Side-chain replacements in an antibody Fv directed at a Leucobacter insecticola toxin

The site on this Leucobacter insecticola toxin posed a mixed chemical problem. Its strands presented aliphatic and aromatic side chains, which favor burial, while the surrounding loops were rich in carboxylates, which are costly to remove from water without a polar partner. An antibody Fv had to accommodate both. All structures and binding outcomes described here were computed with a model of the interface, and none was measured.

Target sequence: MSPELHPSARKHYRRDRLDDEAVRYAATHIFNSRPLDDEDDPRRWLMVGSDPAGRLLELVMLIFDDGYEIIIHAMKARPQFIEEL

Starting Fv: VH: EVQLQESGPSLVKPSQTLSLTCSVTGDSVTSGNWSWIRKFPGNKLEYMGYINYNGRIYYHPSLKSRISITRDTSKNQYYLQLNSVTTEDTATYYCASTRLGVWGAGTTVTVSS VL: DIVLTQSPATLSVTPGDSVSLSCRASQSVELFLHWYQQKSHESPRLLIKYASMLVSGIPSRFSGSGSGTDFTLSINSVETEDFGMYFCQQGHRKPQTFGGGTKLEIK

A model of the two together, with the target as the first chain:
């Protein structure tokens, strides 16, 4: 099941030159992730992935127990955020 | 295309058990989250409970002592049992996948002597 | 239990008008607020999920906004097919609850 995009994920698109395709690509090319909370369903995850151009993106994804996934935040990854992973 | 259809009696006497069947087509009852919801006279909706893909069950606390939700994977159906009904259980009953946003057509059940 | 209060109870409009329907939660439901339409003799139809995600196949004149406790369903240029009942539903905390509905009717 591929992640859906919540409209809130698009708020930084103009600033960071992102589009839906870049964000969906990064969501399938994750190399670091960690949970942001202890909630059972859904869980909030911080993830770092790469877009087709090789830029690092930070994403926040809701992951439900039944495998449903929603991306609620996307932006160009910040160096200090990468260190936290 | 996912479709859900309720079936069962339209009239049940007080103190008896209400039993409804939801037939699912276009998806498996072992996939997703399968709910029962009822609408009372006056348009009030109540979420009754669900059975999840992995068999995990949730019941509304006010119904917990008398509700049962089960499934039969070979028939691709899931079921509602509501014991000890009263006239206050008169409602239109829906099966639904609220994650998919798909509801059955609804079946009206009247509890009356 | 989280109480969802919808207002107004009835909204009378002429086709072509733009309208907003309110749903307020008694405590935060974050983004886990959904909007349904139910016409007479039909089952509920999901319009907006997770506050602002338009469901595939729903006309773009429908939109949702809000988070936390205050949510709005907007219909831009109401069409004759839009008249009926509208319900909000929260899925943040069990038991899941519904609002009392807003009836959208022709003026």
């Amino acid at each position: 099941m591929s992640p859906e995009l919540h409209p809130s994920a698009r708020k930084h698109y103009r600033r960071d030159r992102l589009d839906d395709e870049a964000v969906r690509y990064a969501a399938t090319h994750i190399f670091n992730s960690r949970p942001l909370d202890d909630e059972d369903d859904p869980r909030r995850w911080l993830m770092v992935g790469s877009d087709p151009a090789g830029r690092l993106l930070e994403l926040v994804m809701l992951i439900f127990d039944d495998g449903y996934e929603i991306i609620i935040h996307a932006m160009k990854a910040r160096p200090q955020f990468i260190e936290e992973l | 295309e996912v479709q859900l259809q309720e079936s069962g009696p339209s009239l049940v006497k007080p103190s008896q058990t209400l039993s409804l069947t939801c037939s699912v087509t276009g998806d498996s009852v072992t996939s997703g989250n399968w709910s029962w919801i009822r609408k009372f006279p006056g348009n009030k909706l109540e979420y009754m409970g669900y059975i999840n893909y992995n068999g995990r069950i949730y019941y509304h606390p006010s119904l917990k002592s008398r509700i049962s939700i089960t499934r039969d994977t070979s028939k691709n159906q899931y079921y509602l049992q509501l014991n000890s009904v009263t006239t206050e259980d008169t409602a239109t009953y829906y099966c639904a996948s609220t994650r998919l946003g798909v509801w059955g057509a609804g079946t009206t059940v009247t509890v009356s002597s | 239990d989280i109480v969802l209060t919808q207002s107004p109870a009835t909204l009378s409009v002429t086709p072509g008008d733009s309208v907003s329907l309110s749903c307020r939660a008694s405590q935060s439901v974050e983004l886990f607020l959904h909007w349904y339409q139910q016409k007479s003799h039909e089952s509920p139809r999901l319009l907006i999920k997770y506050a602002s995600m338009l469901v595939s196949g729903i006309p773009s004149r429908f939109s949702g906004s809000g988070s936390g406790t205050d949510f709005t369903l907007s219909i831009n240029s109401v069409e004759t097919e839009d008249f009926g009942m509208y319900f909000c539903q929260q899925g943040h905390r069990k038991p899941q609850t519904f609002g009392g509905g807003t009836k959208l009717e022709i003026k």

Numbering is sequential along each chain and follows no antibody scheme. Binder residues are marked heavy or light, and all others belong to the target.

In the starting model, light F32 and light Y50 covered a hydrophobic patch around L62, F64, Y68 and I70. Light E30 paired with R44 and light K49 with E4, while light S52 and light M53 met the segment containing H6. Heavy Y53, heavy R56 and heavy R99 engaged the acidic loop at D65 and D66. Each step was built on, and compared with, the best design up to that point, called the reference, which was initially the starting Fv.

Step 1. Under light Y50E, the predicted interface became neither stronger nor weaker. This CDR-L2 tyrosine had rested against F64, Y68 and I70 and made a backbone hydrogen bond with H6. Glutamate kept that bond, lay against H6, Y68 and I70, and added a hydrogen bond to Y68, which may have offset the loss of F64. Elsewhere, heavy N33 and heavy N52 reached D66, heavy Y53 released D65, and light F32 traded P42 for I70. The reference was retained.

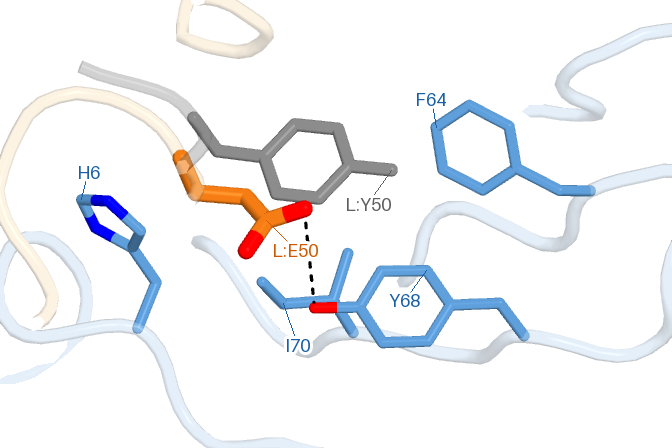
Light Y50E is shown with target H6, F64, Y68 and I70, with the old side chain gray, the new one orange and target residues blue. Only one of the repeated predictions is pictured each time, with dashes for its possible hydrogen bonds; the text counts only contacts that most of the models share.

Step 2. Light F32I/Y50W/R93Y rendered the binder far less potent in the prediction. Light F32 in CDR-L1 had contacted P42, L62 and F64, and light Y50 had covered the adjoining surface, whereas light R93 in CDR-L3 had no consistent partner. The variant could not be placed reliably on the target. Reshaping both aromatic residues may have spoiled the fit, but this step could not apportion blame, and it was discarded.

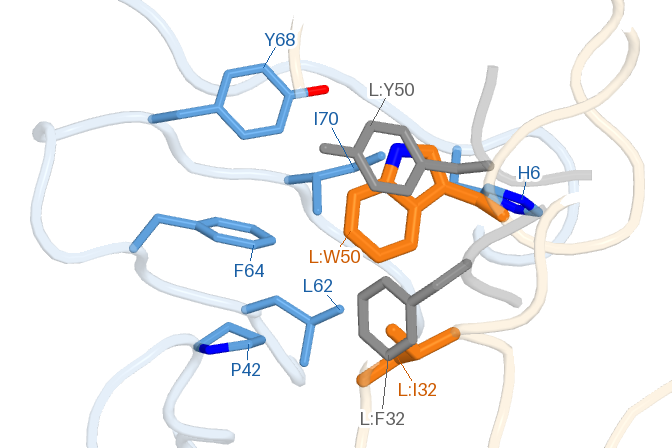
Light Y50W and F32I are shown with target H6, P42, L62, F64, Y68 and I70.

Step 3. As a result of light S52V, predicted affinity was neither gained nor lost. The CDR-L2 serine had hydrogen-bonded to H6, and valine instead leaned on P7, a reasonable nonpolar partner. Light F32 shifted from P42 to R44, and D65 lost its hydrogen bond with heavy Y53 and its salt bridge with heavy R56. These polar links therefore appeared dispensable, and the reference stood.

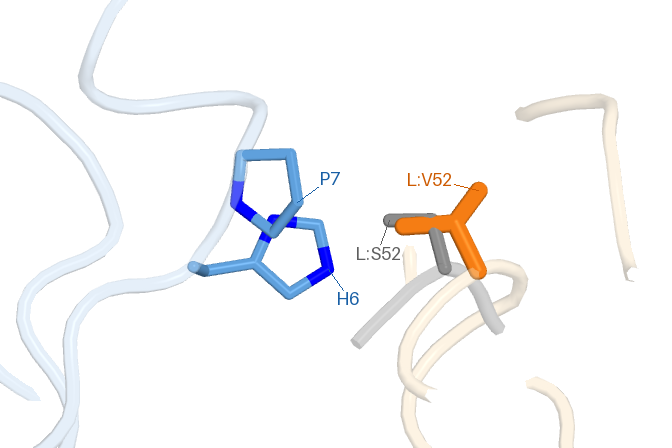
Light S52V is shown with target H6 and P7.

Step 4. Under light F32A, computed affinity moved sharply downward. The phenyl ring had spanned P42, L62 and F64, and with only a methyl group left the model found no dependable binding mode. Alanine presumably left this hydrophobic surface uncovered. The replacement was dropped.

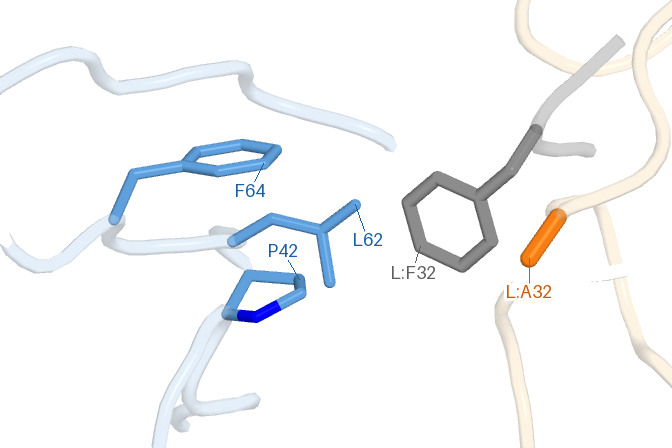
Light F32A is shown with target P42, L62 and F64.

Step 5. With light Y50P, the modelled complex seemed far more loosely bound. No trustworthy arrangement emerged to succeed the tyrosine's contacts with H6, F64, Y68 and I70. Proline has little reach, lacks an amide hydrogen and restricts the backbone, so it may have disturbed both the packing and the bond to H6. It was not kept.

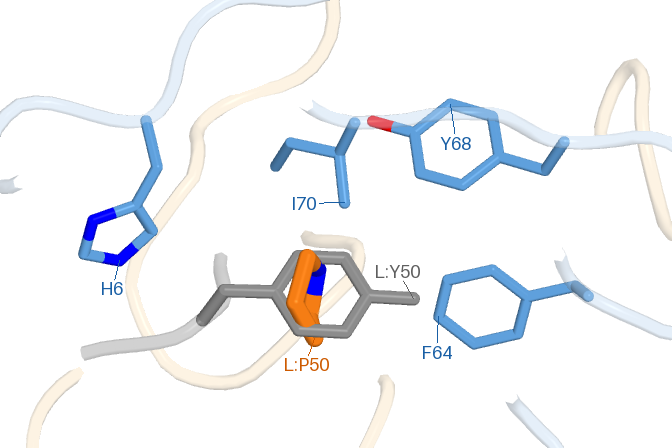
Light Y50P is shown with target H6, F64, Y68 and I70.

Step 6. Under light E30L, the predicted interface became much weaker. The CDR-L1 glutamate had formed a salt bridge with R44, and the leucine variant had no well-defined position on the target. Leucine is similar in size but cannot pair with a guanidinium group, which suggested that the charge mattered. The reference was unchanged.

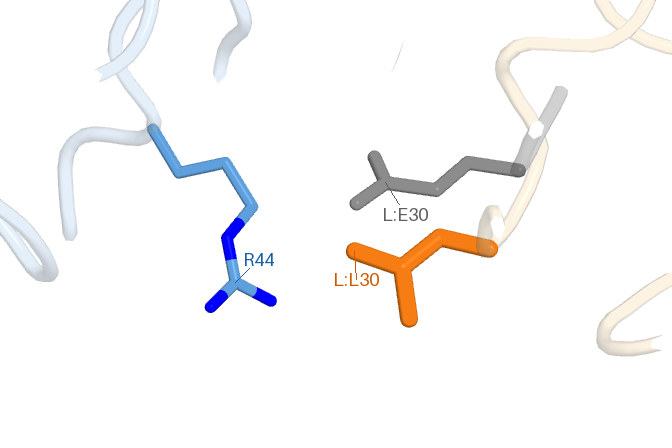
Light E30L is shown with target R44.

Step 7. Light Y50V left the binder far less potent by computation, and its placement was uncertain. Valine is hydrophobic, yet it failed to stand in for tyrosine against F64, Y68 and I70 where glutamate had sufficed. Its short, β-branched side chain probably lacked the reach or polar end shared by those two. It was set aside.

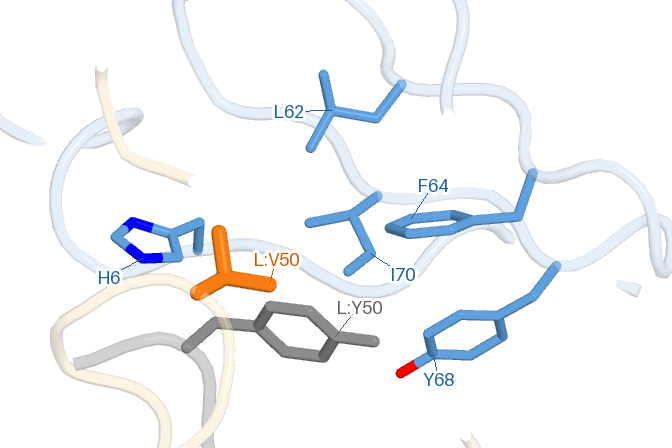
Light Y50V is shown with target H6, L62, F64, Y68 and I70.

Step 8. As a result of heavy R99S, a large amount of predicted affinity was lost. This CDR-H3 arginine had formed a salt bridge with D66 while lying against Y68. Serine offers neither the charge nor the length for those roles, a likely reason why no credible complex was obtained. The arginine stayed.

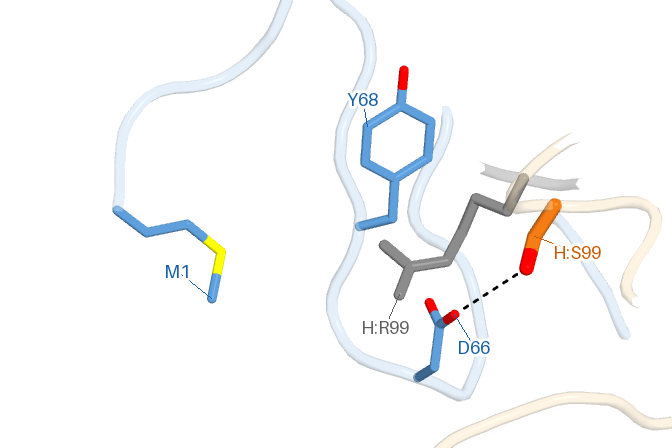
Heavy R99S is shown with target M1, D66 and Y68.

Step 9. Under heavy R99P, expected affinity moved steeply downward, and the binding mode was again unresolved. Proline could not supply the charge pair with D66 and may also have bent the loop. Because serine had fared similarly, the missing arginine side chain was the simpler explanation. The variant was discarded.

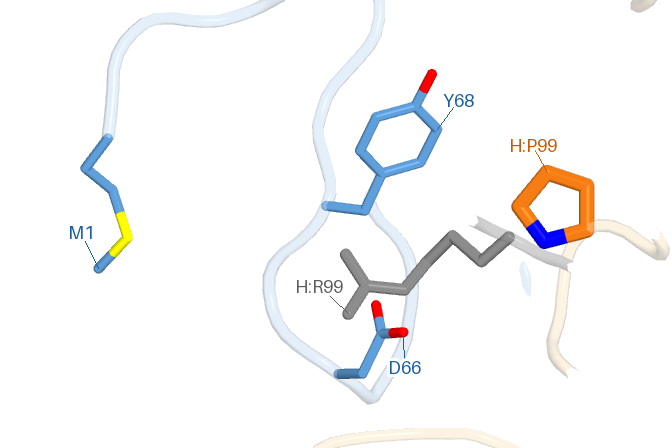
Heavy R99P is shown with target M1, D66 and Y68.

Step 10. With heavy R56K and light E30G/L31I, the modelled complex seemed much more loosely bound. Heavy R56 in CDR-H2 had paired with D65 and light E30 with R44, while light L31 in CDR-L1 had only grazed H6, L62 and I72. The new contacts could not be assigned with confidence. Loss of the light-chain carboxylate was a plausible cause, given step 6, although the other replacements may have contributed. None was carried forward.

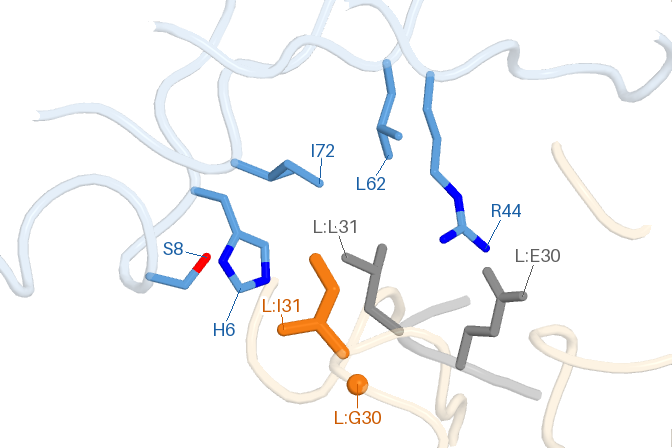
Light L31I and E30G are shown with target H6, S8, R44, L62 and I72.

Step 11. Under light R93A, the computed interface was about as strong as before. Neither arginine nor alanine held a persistent contact with the target, so this CDR-L3 side chain appeared to contribute little in the starting Fv. The reference was retained.

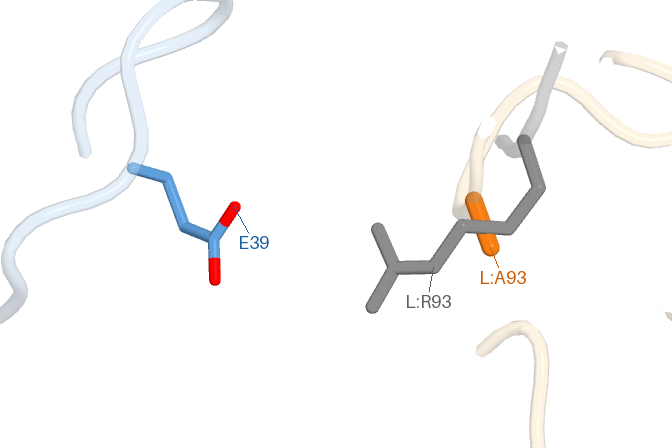
Light R93A is shown with target E39.

Step 12. Heavy G32V rendered the binder more potent in the prediction. Both glycine and valine at this CDR-H1 position only brushed D66, and the salt bridge between heavy R56 and D65 disappeared, so the contacts did not explain the gain. Valine may have helped by restricting a flexible loop. This variant became the reference.

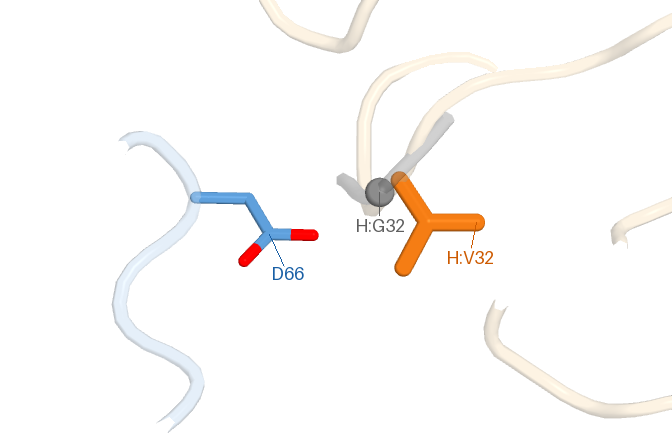
Heavy G32V is shown with target D66.

Step 13. As a result of light G91S, predicted affinity was gained. This CDR-L3 position made no lasting contact with the target before or after, and no other contact changed. Any benefit was presumably indirect, perhaps through loop conformation. The replacement joined heavy G32V in the reference.

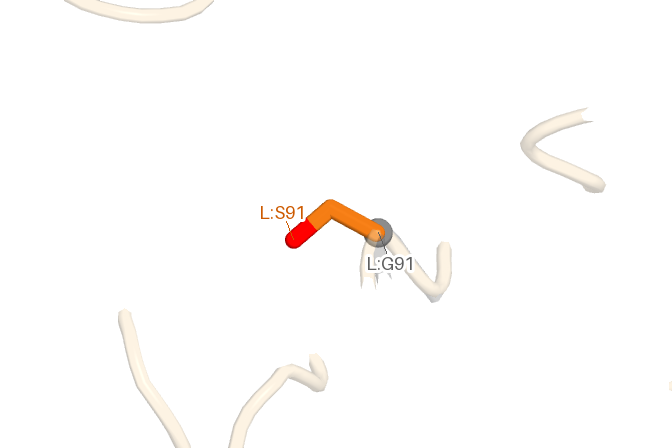
Light G91S is shown, with no target residue close enough to be drawn.

Step 14. Under light S52A, computed affinity did not move appreciably. The hydrogen bond to H6 gave way to glancing contact with H6 and P7, and light L31 also lost its hold on H6. As in step 3, the serine hydroxyl seemed unnecessary. The reference kept serine.

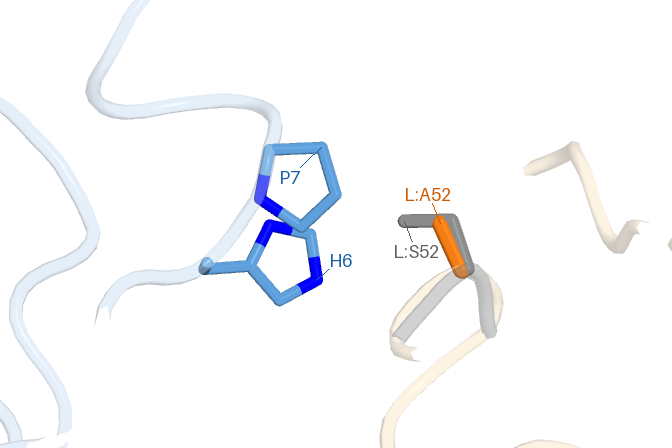
Light S52A is shown with target H6 and P7.

Step 15. With heavy N33R, the modelled complex seemed far more loosely bound. The CDR-H1 asparagine had no regular partner, whereas arginine formed a salt bridge with D41 and hydrogen-bonded to its backbone. Heavy R56 also paired with D40, but light Y50 lost Y68 and light L31 moved from L62 to I72. The new charge pairs may have drawn the Fv into a poorer overall fit, or failed to repay their desolvation. The replacement was rejected.

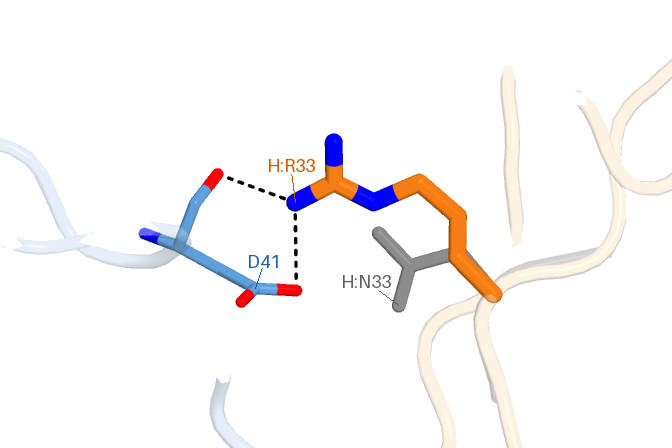
Heavy N33R is shown with target D41, with the old binder laid onto the new pose.

Step 16. Under light Y50W, the predicted interface became far weaker, and no reliable complex was found. Tryptophan preserved aromatic character, but its indole may have been too broad for the space tyrosine occupied among H6, F64, Y68 and I70. This replacement alone could thus have accounted for step 2. It was not adopted.

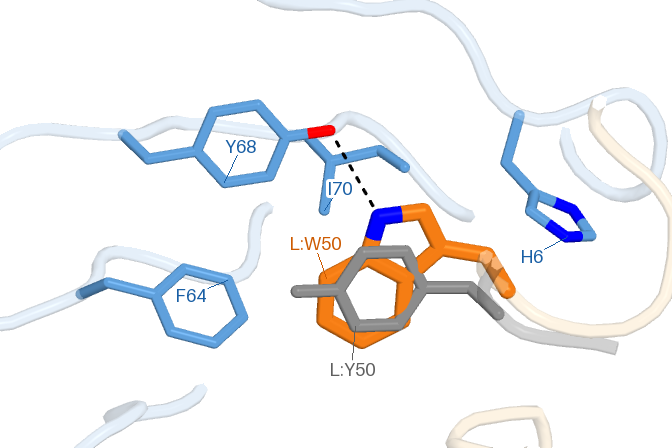
Light Y50W is shown with target H6, F64, Y68 and I70.

Step 17. Heavy W34R/Y53I with light S52A raised the binder's predicted potency. In CDR-H2, heavy I53 kept the tyrosine's packing against D65 and D66 without its hydrogen bond to the D65 backbone. Light A52 exchanged the bond to H6 for contact with P7, and heavy position 34 in CDR-H1 engaged the target in neither form. Heavy V32 settled against D66, light L31 moved from L62 to I72, and light Y50 lost Y68. The last two shifts had also occurred in step 15, so they did not by themselves determine the outcome. Light S52A alone had been neutral, which pointed tentatively to the heavy chain, but neither heavy replacement was isolated. All three entered the reference.

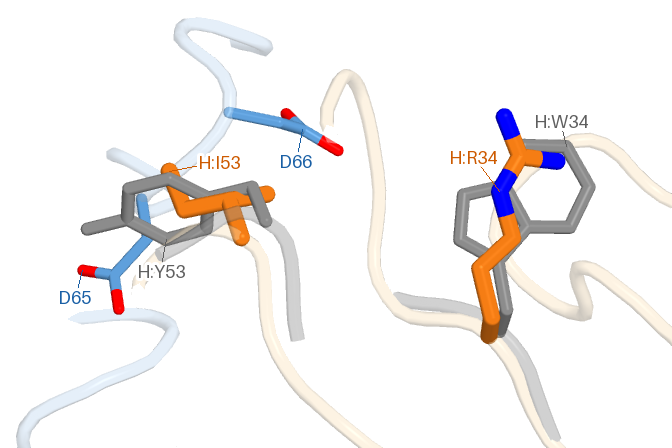
Heavy Y53I and W34R are shown with target D65 and D66, with the old binder laid onto the new pose.

Step 18. As a result of heavy L100D, much predicted affinity was lost. Neither leucine nor aspartate at this CDR-H3 position held the target directly, yet heavy V32 parted from D66 and heavy I53 from D65. A carboxylate next to heavy R99 may have distorted the loop or been repelled by the acidic target. The reference was retained.

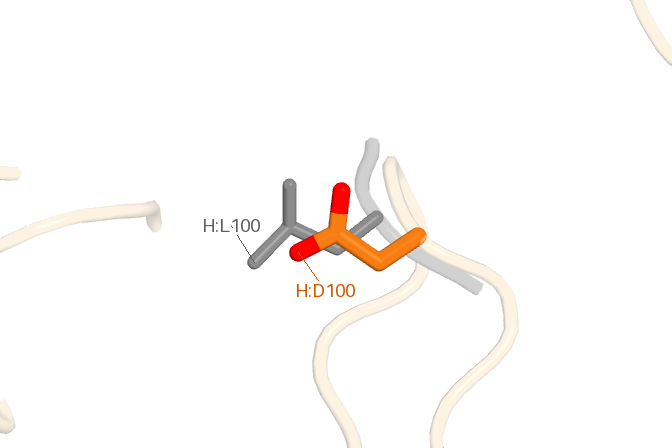
Heavy L100D is shown, with no target residue close enough to be drawn.

The best design overall was that of step 17, carrying heavy G32V/W34R/Y53I and light S52A/G91S. It was predicted to bind far better than the starting Fv, and its interface was modelled with confidence.

Final Fv: VH: EVQLQESGPSLVKPSQTLSLTCSVTGDSVTSVNRSWIRKFPGNKLEYMGYININGRIYYHPSLKSRISITRDTSKNQYYLQLNSVTTEDTATYYCASTRLGVWGAGTTVTVSS VL: DIVLTQSPATLSVTPGDSVSLSCRASQSVELFLHWYQQKSHESPRLLIKYAAMLVSGIPSRFSGSGSGTDFTLSINSVETEDFGMYFCQQSHRKPQTFGGGTKLEIK

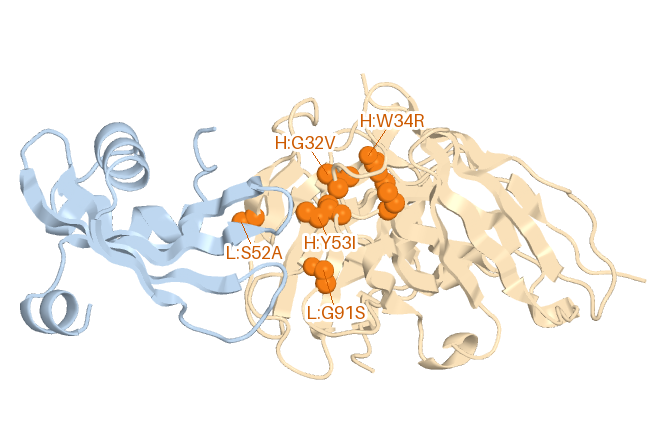
The whole final complex is shown with the target pale blue, the binder pale orange and the side chains that differ from the start as orange spheres.

For this target, the predictions favored a fitted hydrophobic contact flanked by complementary charges. Light position 32 called for a large ring such as phenylalanine over P42 and L62. Light position 50, against F64 and I70, accepted tyrosine or glutamate, both long and polar-tipped, but not proline, valine or tryptophan. An acid at light 30 facing R44 and an arginine at heavy 99 facing D66 appeared essential, the latter also lying against F64 and Y68 in the final model.

Around these anchors, the final model placed aliphatic heavy V32 and heavy I53 against the acidic loop, and light position 52 tolerated small polar or nonpolar residues. Light L31 met H6 and I72, light K49 bonded to E4 and Y68, and light M53 covered E4, H6 and I70, although none was tested alone. Light R93 paired with E39 in the final model but had been dispensable earlier. The predictions also favored valine at heavy 32 and serine at light 91 over glycine, possibly for loop shape. They disfavored shortening or neutralizing the anchors, placing an acid at heavy 100, and placing an arginine at heavy 33, even though it formed a new salt bridge.